The target is a bacterial CdiA-CT RNase A domain-containing protein from Microcoleaceae.

Target sequence: MTDFTNITPGGGLTAHESAGGHTLARHVDLTETELANRLATQITLPRASSFLNREIAEQAISDAINANQTQITNWLSGNSSRLQINHTATNPIGVTLTRGAPSTVPDHNLQILFRRDSTLRLGYYILTAYPEP

Starting minibinder: SLETFLKRLARSLKRAIQRVQSLDDLREVVRAYLLRFLAASRSRRALNMFLEAFEKEVPDPEEANHIRRLLEEFFREEVGEGGEEDEESSQ

The two are predicted to dock like this:
């Protein structure tokens, strides 16, 4: 495997967080206790999840974007305010705590929610990204 | 207009969700709102308009996504995968 492992396009997750995103704060390197606290404060959420660490999150999100470039480009040429993409990694990338479950389970899938923002060079920022079972 | 109705329905759903006490309550509320939607339209296009209006009302994108999935689930149960033709062409 000789492809370049990139940080998330647009300057990495930090840049997207500065634009309005929540991935680092809510979904990276969180403990099981932190996930349980999120479920306790947001009773409408059935699950809370976290990428294992920032390096894995950046890689998995970059891979998902690369695999879905046509869908993203098509979305950018339209006018919908949001886009959701899904991606499946070959190795576990995170963990999920389901409401009522005693512990987390490993995840291979992720979702990315994009927000359109024409003031940005990419035309979007990552509103949130998180692993899922 | 349909758009105006769907925007009002989305705001009403957002307020109803703020009062739920459990995931079971949430499912019941969301189903009731889908049934109200279906009184106005059974088309996929109209559902997408409703979903977009709703997502603008809910600041937490994960909460919005969960409720979107419930609306889609209930739409599929009531109307089927693709929906019916847009009522605009028939009325």
């Amino acid at each position: 495997m000789t492809d370049f492992t990139n940080i998330t396009p647009g300057g990495g997750l930090t840049a997207h967080e500065s634009a309005g995103g929540h991935t680092l704060a809510r979904h990276v390197d969180l403990t099981e206790t932190e996930l349980a606290n999120r479920l306790a404060t947001q009773i409408t959420l059935p699950r809370a999840s976290s990428f294992l660490n920032r390096e894995i999150a950046e890689q998995a999100i970059s891979d998902a974007i690369n695999a879905n470039q046509t869908q993203i480009t098509n979305w950018l040429s339209g006018n919908s305010s949001r886009l959701q993409i899904n991606h499946t990694a070959t190795n576990p990338i995170g963990v999920t705590l389901t409401r009522g479950a005693p512990s987390t389970v490993p995840d291979h899938n992720l979702q990315i929610l994009f927000r359109r923002d024409s003031t940005l060079r990419l035309g979007y920022y990552i509103l949130t990204a998180y692993p899922e079972p | 207009s349909l758009e105006t109705f769907l925007k009002r329905l989305a705001r009403s759903l957002k307020r109803a969700i703020q009062r739920v006490q459990s995931l079971d309550d949430l499912r019941e509320v969301v189903r009731a709102y889908l049934l109200r939607f279906l009184a106005a339209s059974r088309s996929r296009r109209a559902l997408n308009m409703f979903l977009e209006a709703f997502e603008k009302e809910v600041p937490d994108p994960e909460e919005a996504n969960h409720i979107r999935r419930l609306l889609e689930e209930f739409f599929r149960e009531e109307v089927g995968e693709g929906g019916e033709e847009d009522e605009e062409s028939s009325q």

All structures and binding effects here are computed, and none has been measured.

What is the expected binding outcome of p.Asp60Tyr with p.Glu62His in the binder?

Prediction: Probably much weaker binding, so the starting design remains the incumbent. The binder's loop residue Asp60 forms salt bridges with target Arg26 and Arg38 and a hydrogen bond with Gln42. Glu62, in its fourth helix, pairs with target Arg38, hydrogen-bonds to His27 and rests against Tyr130. The variant has no reliable placement, plausibly because it strips negative charge from an arginine-rich patch.

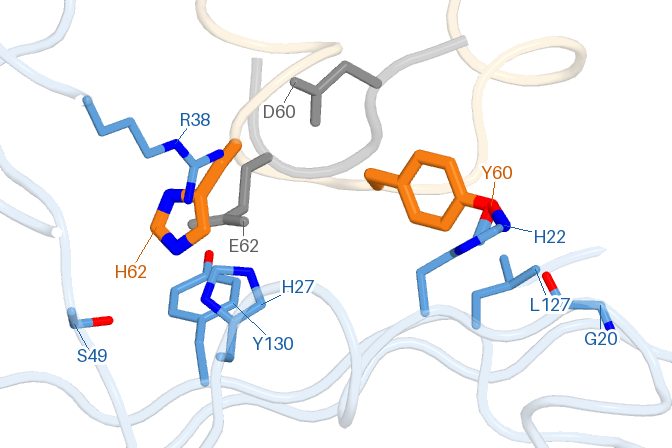
Binder p.Asp60Tyr and p.Glu62His near target His27, Arg38 and Tyr130, with old side chains gray, new ones orange and target residues blue. In every panel, a dashed line is a polar contact in that particular model; the text follows the consensus of the predictions, so the two can differ.

Does a variant with p.Glu55Asp, p.Glu63Arg and p.Arg68Leu gain or lose affinity?

Prediction: It loses a great deal and is dropped. Binder Glu63, in helix 4, packs against target Thr44 and hydrogen-bonds to it. Glu55, in helix 3, only grazes target Arg82, and binder Arg68 has no lasting partner. The new complex is too uncertain to read, but reversing the charge at 63 is a reasonable suspect.

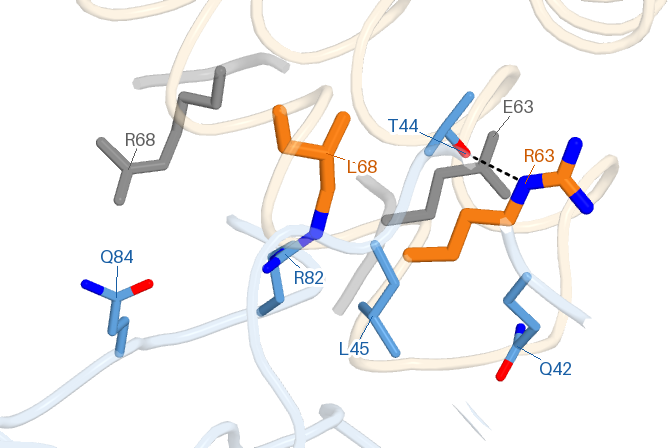
Binder p.Glu63Arg and p.Arg68Leu near target Thr44, Arg82 and Gln84.

Does p.Glu55Ala with p.Glu63Lys improve binding, or is it a liability?

Prediction: It's a major liability, and the incumbent stays. The binder's light touch on target Arg82 and its hydrogen bond to Thr44 are again at stake, and no convincing pose emerges. A positive charge at 63 may suit this basic surface poorly, although both trials also alter Glu55.

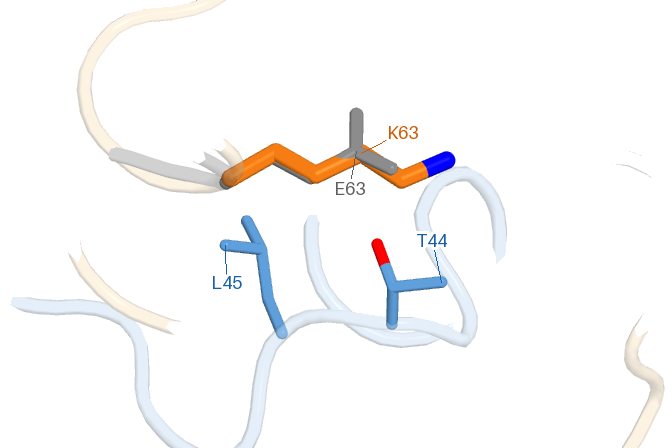
Binder p.Glu63Lys, overlaid on the incumbent's pose, beside target Thr44 and Leu45.

What should we expect from p.Leu23Phe, p.Pro61Leu and p.Glu62Leu?

Prediction: Probably greatly diminished binding, so none is kept. Binder Leu23, in helix 2, nestles against target Thr44, Pro46 and Arg99, while Pro61, at the start of helix 4, lies on target Leu127 and Thr128. The variant's position is unresolved. Larger side chains could crowd either site, and Leu62 cannot make the polar contacts of glutamate.

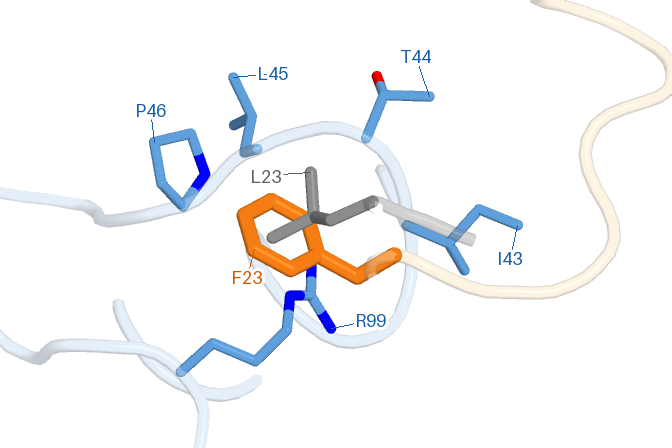
Binder p.Leu23Phe near target Thr44, Pro46 and Arg99.

Does p.Asp25His with p.Leu35Arg raise or lower affinity relative to the incumbent?

Prediction: It raises affinity, and this variant becomes the incumbent. Both positions lie in the binder's second helix, and neither touches the target consistently before or after mutation. Direct contacts don't explain the gain.

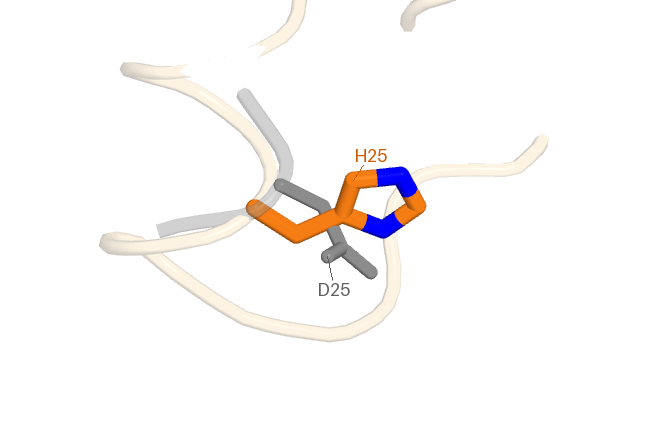
Binder p.Asp25His, with no target residue close enough to draw.

Do p.Ser22Asn, p.Pro61Asp and p.Glu62Asp help or hinder binding?

Prediction: They hinder it and are discarded. Binder loop residue 22 gives up a faint contact with target Ile43. Asp61 trades proline's packing on target Leu127 and Thr128 for a hydrogen bond to His22 and a salt bridge with Arg26. The shorter Asp62 keeps target His27 and Arg38 but leaves Tyr130.

Elsewhere, binder Glu52, Glu55 and Arg69 gain polar contacts with target Ser81, Arg82 and Tyr130, respectively, while binder Asn65 loses its hydrogen bond to Gln84. The new polar links apparently don't repay what is lost, including the packing.

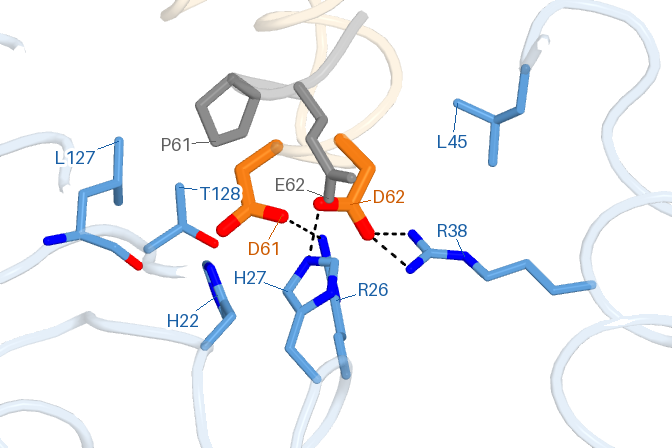
Binder p.Pro61Asp and p.Glu62Asp near target His22, Arg26, His27 and Arg38.

How is binding expected to respond to p.Asp60Pro with p.Asn65Pro?

Prediction: It probably weakens sharply, leaving the incumbent in place. There, binder Asp60 engages target Arg26 and Gln42, and Asn65 hydrogen-bonds to target Gln84, Gln111 and Tyr130. Proline's side chain can do neither job, and at 65 it may also distort helix 4. No dependable binding mode is found.

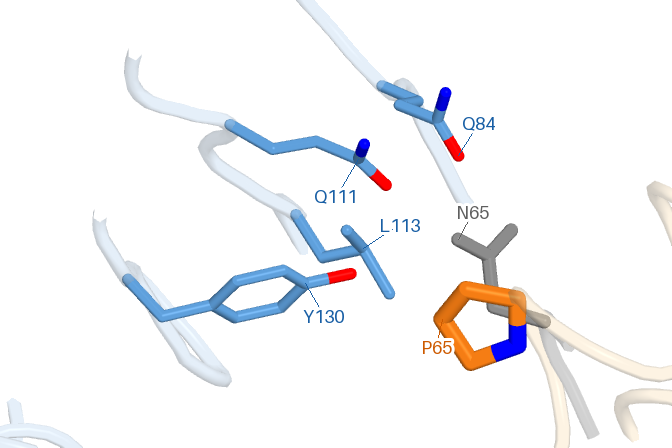
Binder p.Asn65Pro near target Gln84, Gln111 and Tyr130.

Is affinity gained or lost with p.Leu26Tyr, p.Asp60Tyr and p.Glu62Thr?

Prediction: Much of it is lost, and the variant is set aside. Binder Leu26, in helix 2, packs on target Thr44, where tyrosine may be too bulky. The other mutations remove the acids facing target Arg26 and Arg38. With the pose in doubt, the damage can't be divided among them.

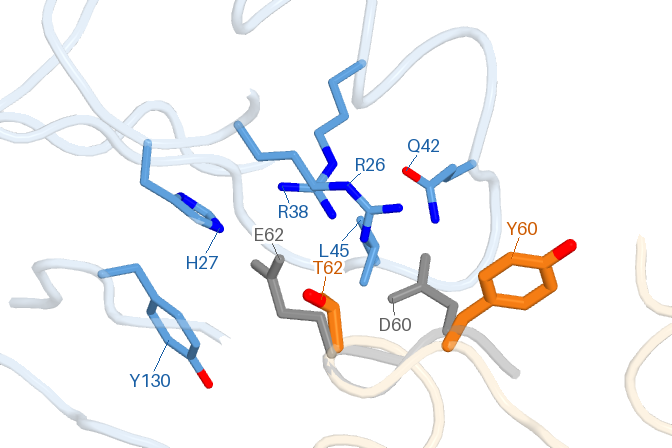
Binder p.Asp60Tyr and p.Glu62Thr, overlaid on the incumbent's pose, near target Arg26, His27 and Arg38.

Is p.Glu55Pro with p.Glu62Arg an improvement or a liability?

Prediction: It's a severe liability and goes no further. The variant lacks a trustworthy pose, but Arg62 would put a positive charge where glutamate pairs with target Arg38. Proline at 55, beside target Arg82, could also disrupt the binder's third helix.

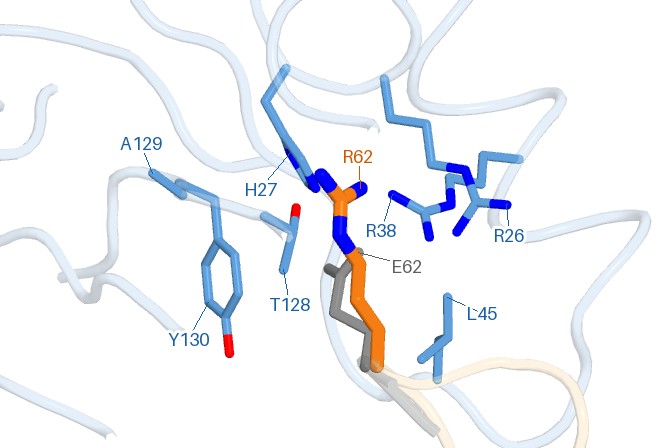
Binder p.Glu62Arg, overlaid on the incumbent's pose, near target His27, Arg38 and Tyr130.

What is the likely binding outcome of p.Asp60Asn, p.Glu63Val and p.Arg69Met?

Prediction: Probably far weaker binding, so the incumbent holds. Binder Arg69, in helix 4, sits near the like-charged target Arg47 but also bonds to Gln111 and forms a salt bridge with Glu132. Methionine can replace neither link. Asn60 lacks the charge for target Arg26, and Val63 has no side-chain hydrogen bond to offer Thr44. Where the variant would sit is unclear.

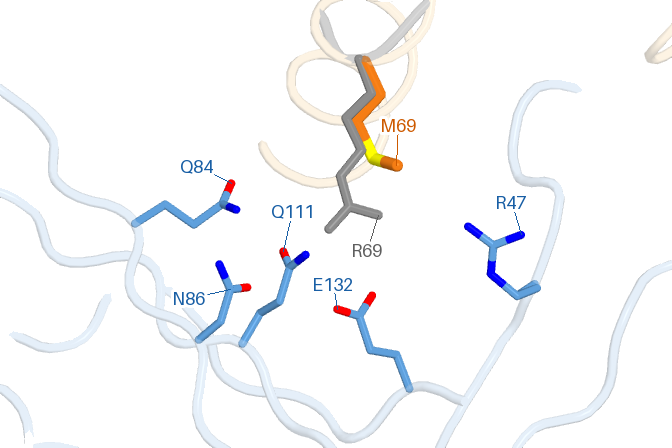
Binder p.Arg69Met, overlaid on the incumbent's pose, near target Arg47, Gln111 and Glu132.

Does the variant with p.Glu62Gln and p.Leu70Ile gain or lose affinity?

Prediction: It gains affinity and takes over as the incumbent. Binder Gln62 swaps the salt bridge with target Arg38 for a hydrogen bond and loses the bond to His27, but packs on Leu45 as well as Tyr130. Position 70, in helix 4, stays clear of the target. Binder Glu55 now pairs with target Arg82, Asn65 packs on Leu113, and Arg69 no longer crowds Arg47.

Negative charge at 62 thus looks dispensable. Glutamate's reach and ability to hydrogen-bond, which glutamine shares, may matter more, though Ile70 could contribute to the gain.

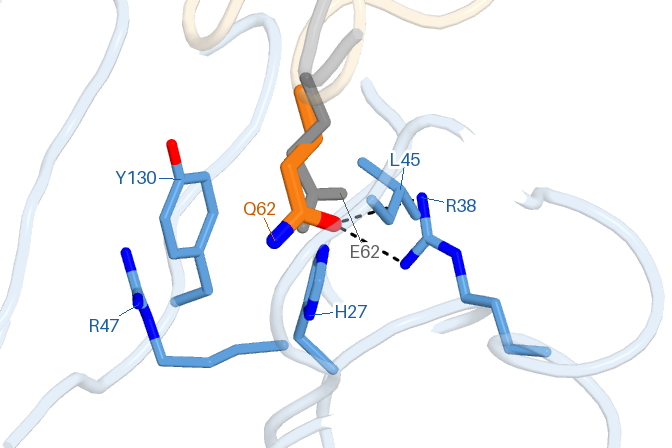
Binder p.Glu62Gln near target His27, Arg38, Leu45 and Tyr130.

Does p.Pro61Arg with p.Glu63Thr benefit binding or harm it?

Prediction: It harms binding badly, and neither mutation is retained. Binder Pro61 fits against target His22, Leu127 and Thr128, where a long, charged arginine may be hard to accommodate. Threonine at 63 may be too short to bond with target Thr44. Both ideas are tentative, since the variant can't be placed with confidence.

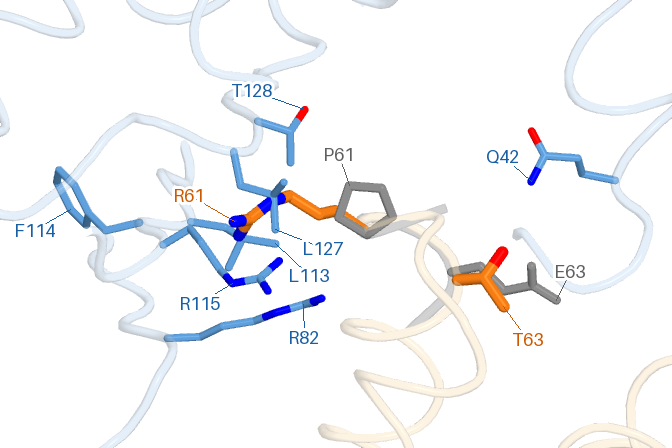
Binder p.Pro61Arg and p.Glu63Thr, overlaid on the incumbent's pose, near target Gln42, Leu127 and Thr128.

What is the expected effect of p.Asn48Gln, p.Leu51Val and p.Glu57Arg?

Prediction: Probably improved binding, and all three pass into the new incumbent. They lie in the binder's third helix, and none of the old residues holds a steady contact. Gln48 now brushes target Ser80, while Val51 and Arg57 stay out of the interface. Nearby, binder Glu52 gains a hydrogen bond to the backbone of target Ser81. The helix may sit a little better, but no single mutation can take the credit.

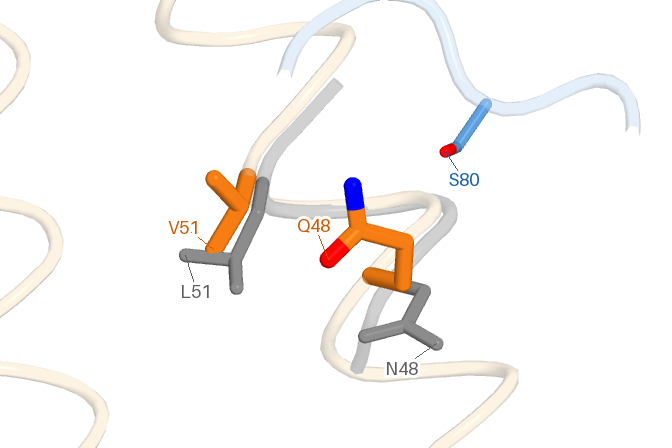
Binder p.Asn48Gln and p.Leu51Val with target Ser80.

Does affinity rise or fall with p.Leu26Ala, p.Pro61Asn and p.Asn65Tyr?

Prediction: It falls steeply, and the incumbent stands. No credible pose remains. Ala26 offers less surface to target Thr44, and Asn61 replaces the ring that lies against His22, Leu127 and Thr128. Tyrosine may also overfill the spot where binder Asn65 bonds to target Gln84 and Gln111 and packs on Leu113.

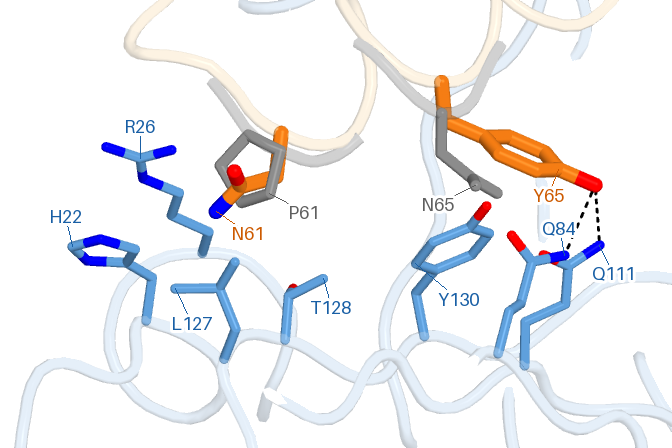
Binder p.Pro61Asn and p.Asn65Tyr near target His22, Gln84, Gln111 and Leu127.

Is p.Ala64Arg with p.Arg69His an asset or a liability?

Prediction: It's a large liability and is rejected. Binder Ala64, in helix 4, just reaches target Arg82, so an arginine here could bring both crowding and repulsion. Histidine at 69 is shorter than arginine and mostly neutral, a poor substitute in the salt bridge with target Glu132. The modelled complex is too uncertain to confirm either explanation.

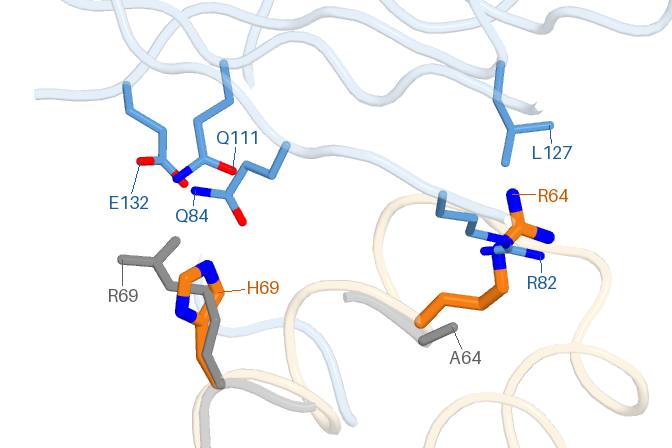
Binder p.Ala64Arg and p.Arg69His, overlaid on the incumbent's pose, near target Arg82 and Glu132.

What binding outcome is expected from p.Gln48Asn with p.Glu55Leu?

Prediction: Probably a large drop, so the incumbent is unchanged. Binder Asn48 loses the light contact with target Ser80. Leu55 keeps the backbone hydrogen bond and packing with target Arg82 but cannot form the salt bridge. Since earlier incumbents carry Asn48, the missing charge at 55 seems the likelier cause, though it isn't tested alone.

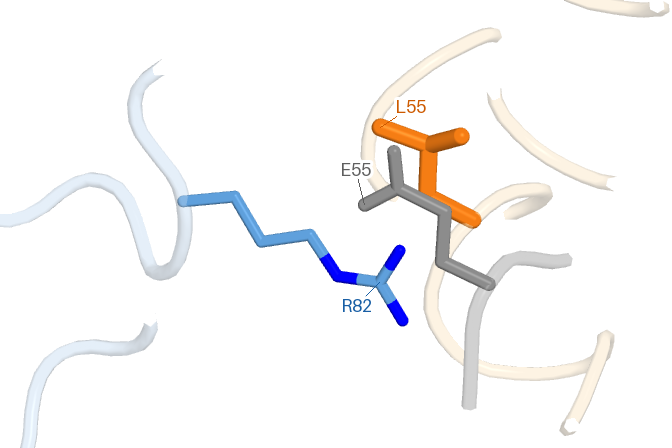
Binder p.Glu55Leu beside target Arg82.

Does a variant with p.Leu26Tyr, p.Pro59Ala and p.Asp60Glu gain or lose affinity?

Prediction: It loses heavily and is not kept. Binder Pro59 only skims target His22 and Arg26, but may stiffen the loop that presents Asp60 to Arg26, Arg38 and Gln42. Glu60 preserves the charge on a longer side chain, and Tyr26 again adds bulk by target Thr44. Without a settled pose, any of these could be responsible.

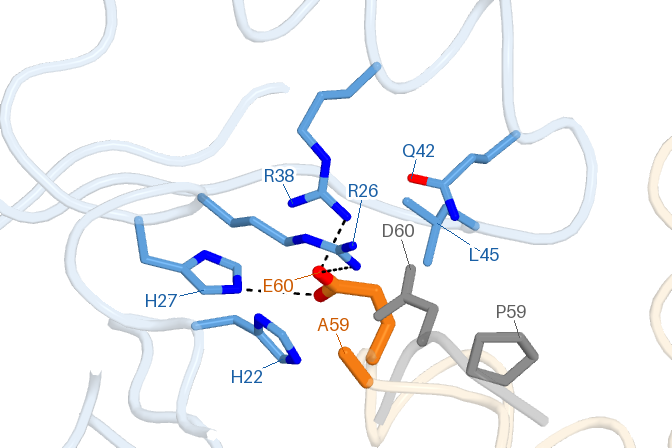
Binder p.Pro59Ala and p.Asp60Glu near target His22, Arg26, Arg38 and Gln42.

The best design overall carries p.Asp25His, p.Leu35Arg, p.Asn48Gln, p.Leu51Val, p.Glu57Arg, p.Glu62Gln and p.Leu70Ile. It is predicted to bind far better than the starting design, with a confidently modelled interface.

Final minibinder: SLETFLKRLARSLKRAIQRVQSLDHLREVVRAYLRRFLAASRSRRALQMFVEAFEKRVPDPQEANHIRRILEEFFREEVGEGGEEDEESSQ

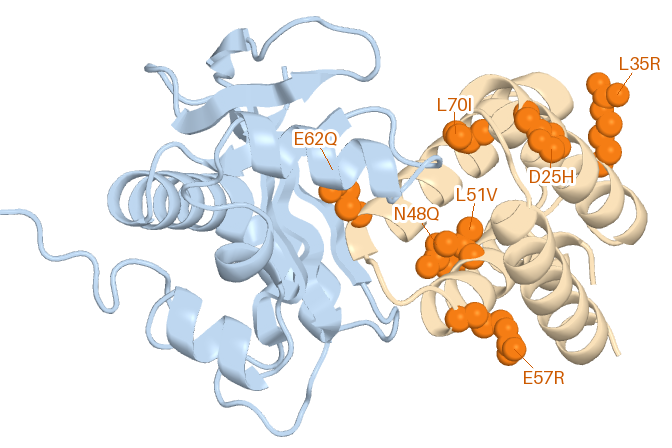
The final complex, with the target pale blue, the binder pale orange and side chains that differ from the start as orange spheres.

So what does this target want? Every trial combines mutations, so the preferences are inferred, but the predictions favor an interface built on the binder's fourth helix and the loop before it. That means a short acid at 60 for target Arg26, Arg38 and Gln42, and a compact proline at 61 against His22, Leu127 and Thr128. Position 62 suits a long polar side chain: in the final model, glutamine bonds to target His27 and Arg38 and packs on Leu45 and Tyr130.

Further along, binder Glu63 bonds to target Thr44, Asn65 to Gln84 and Gln111, and Arg68 to Gln84, while His66 rests on Pro46 and Arg69 pairs with Glu132. On the flanks, the predictions favor binder leucines at 23 and 26 against the target's Thr44 loop, and glutamates at 52 and 55 for the target's Ser81 backbone and Arg82.

They argue against positive charge at binder positions 61 to 64, aromatic bulk at 23, 26, 60 or 65, new prolines within the helices, and trading close packing for extra polar contacts. The predicted gains come from keeping this core, changing it conservatively at 62, and varying residues at or beyond its edge.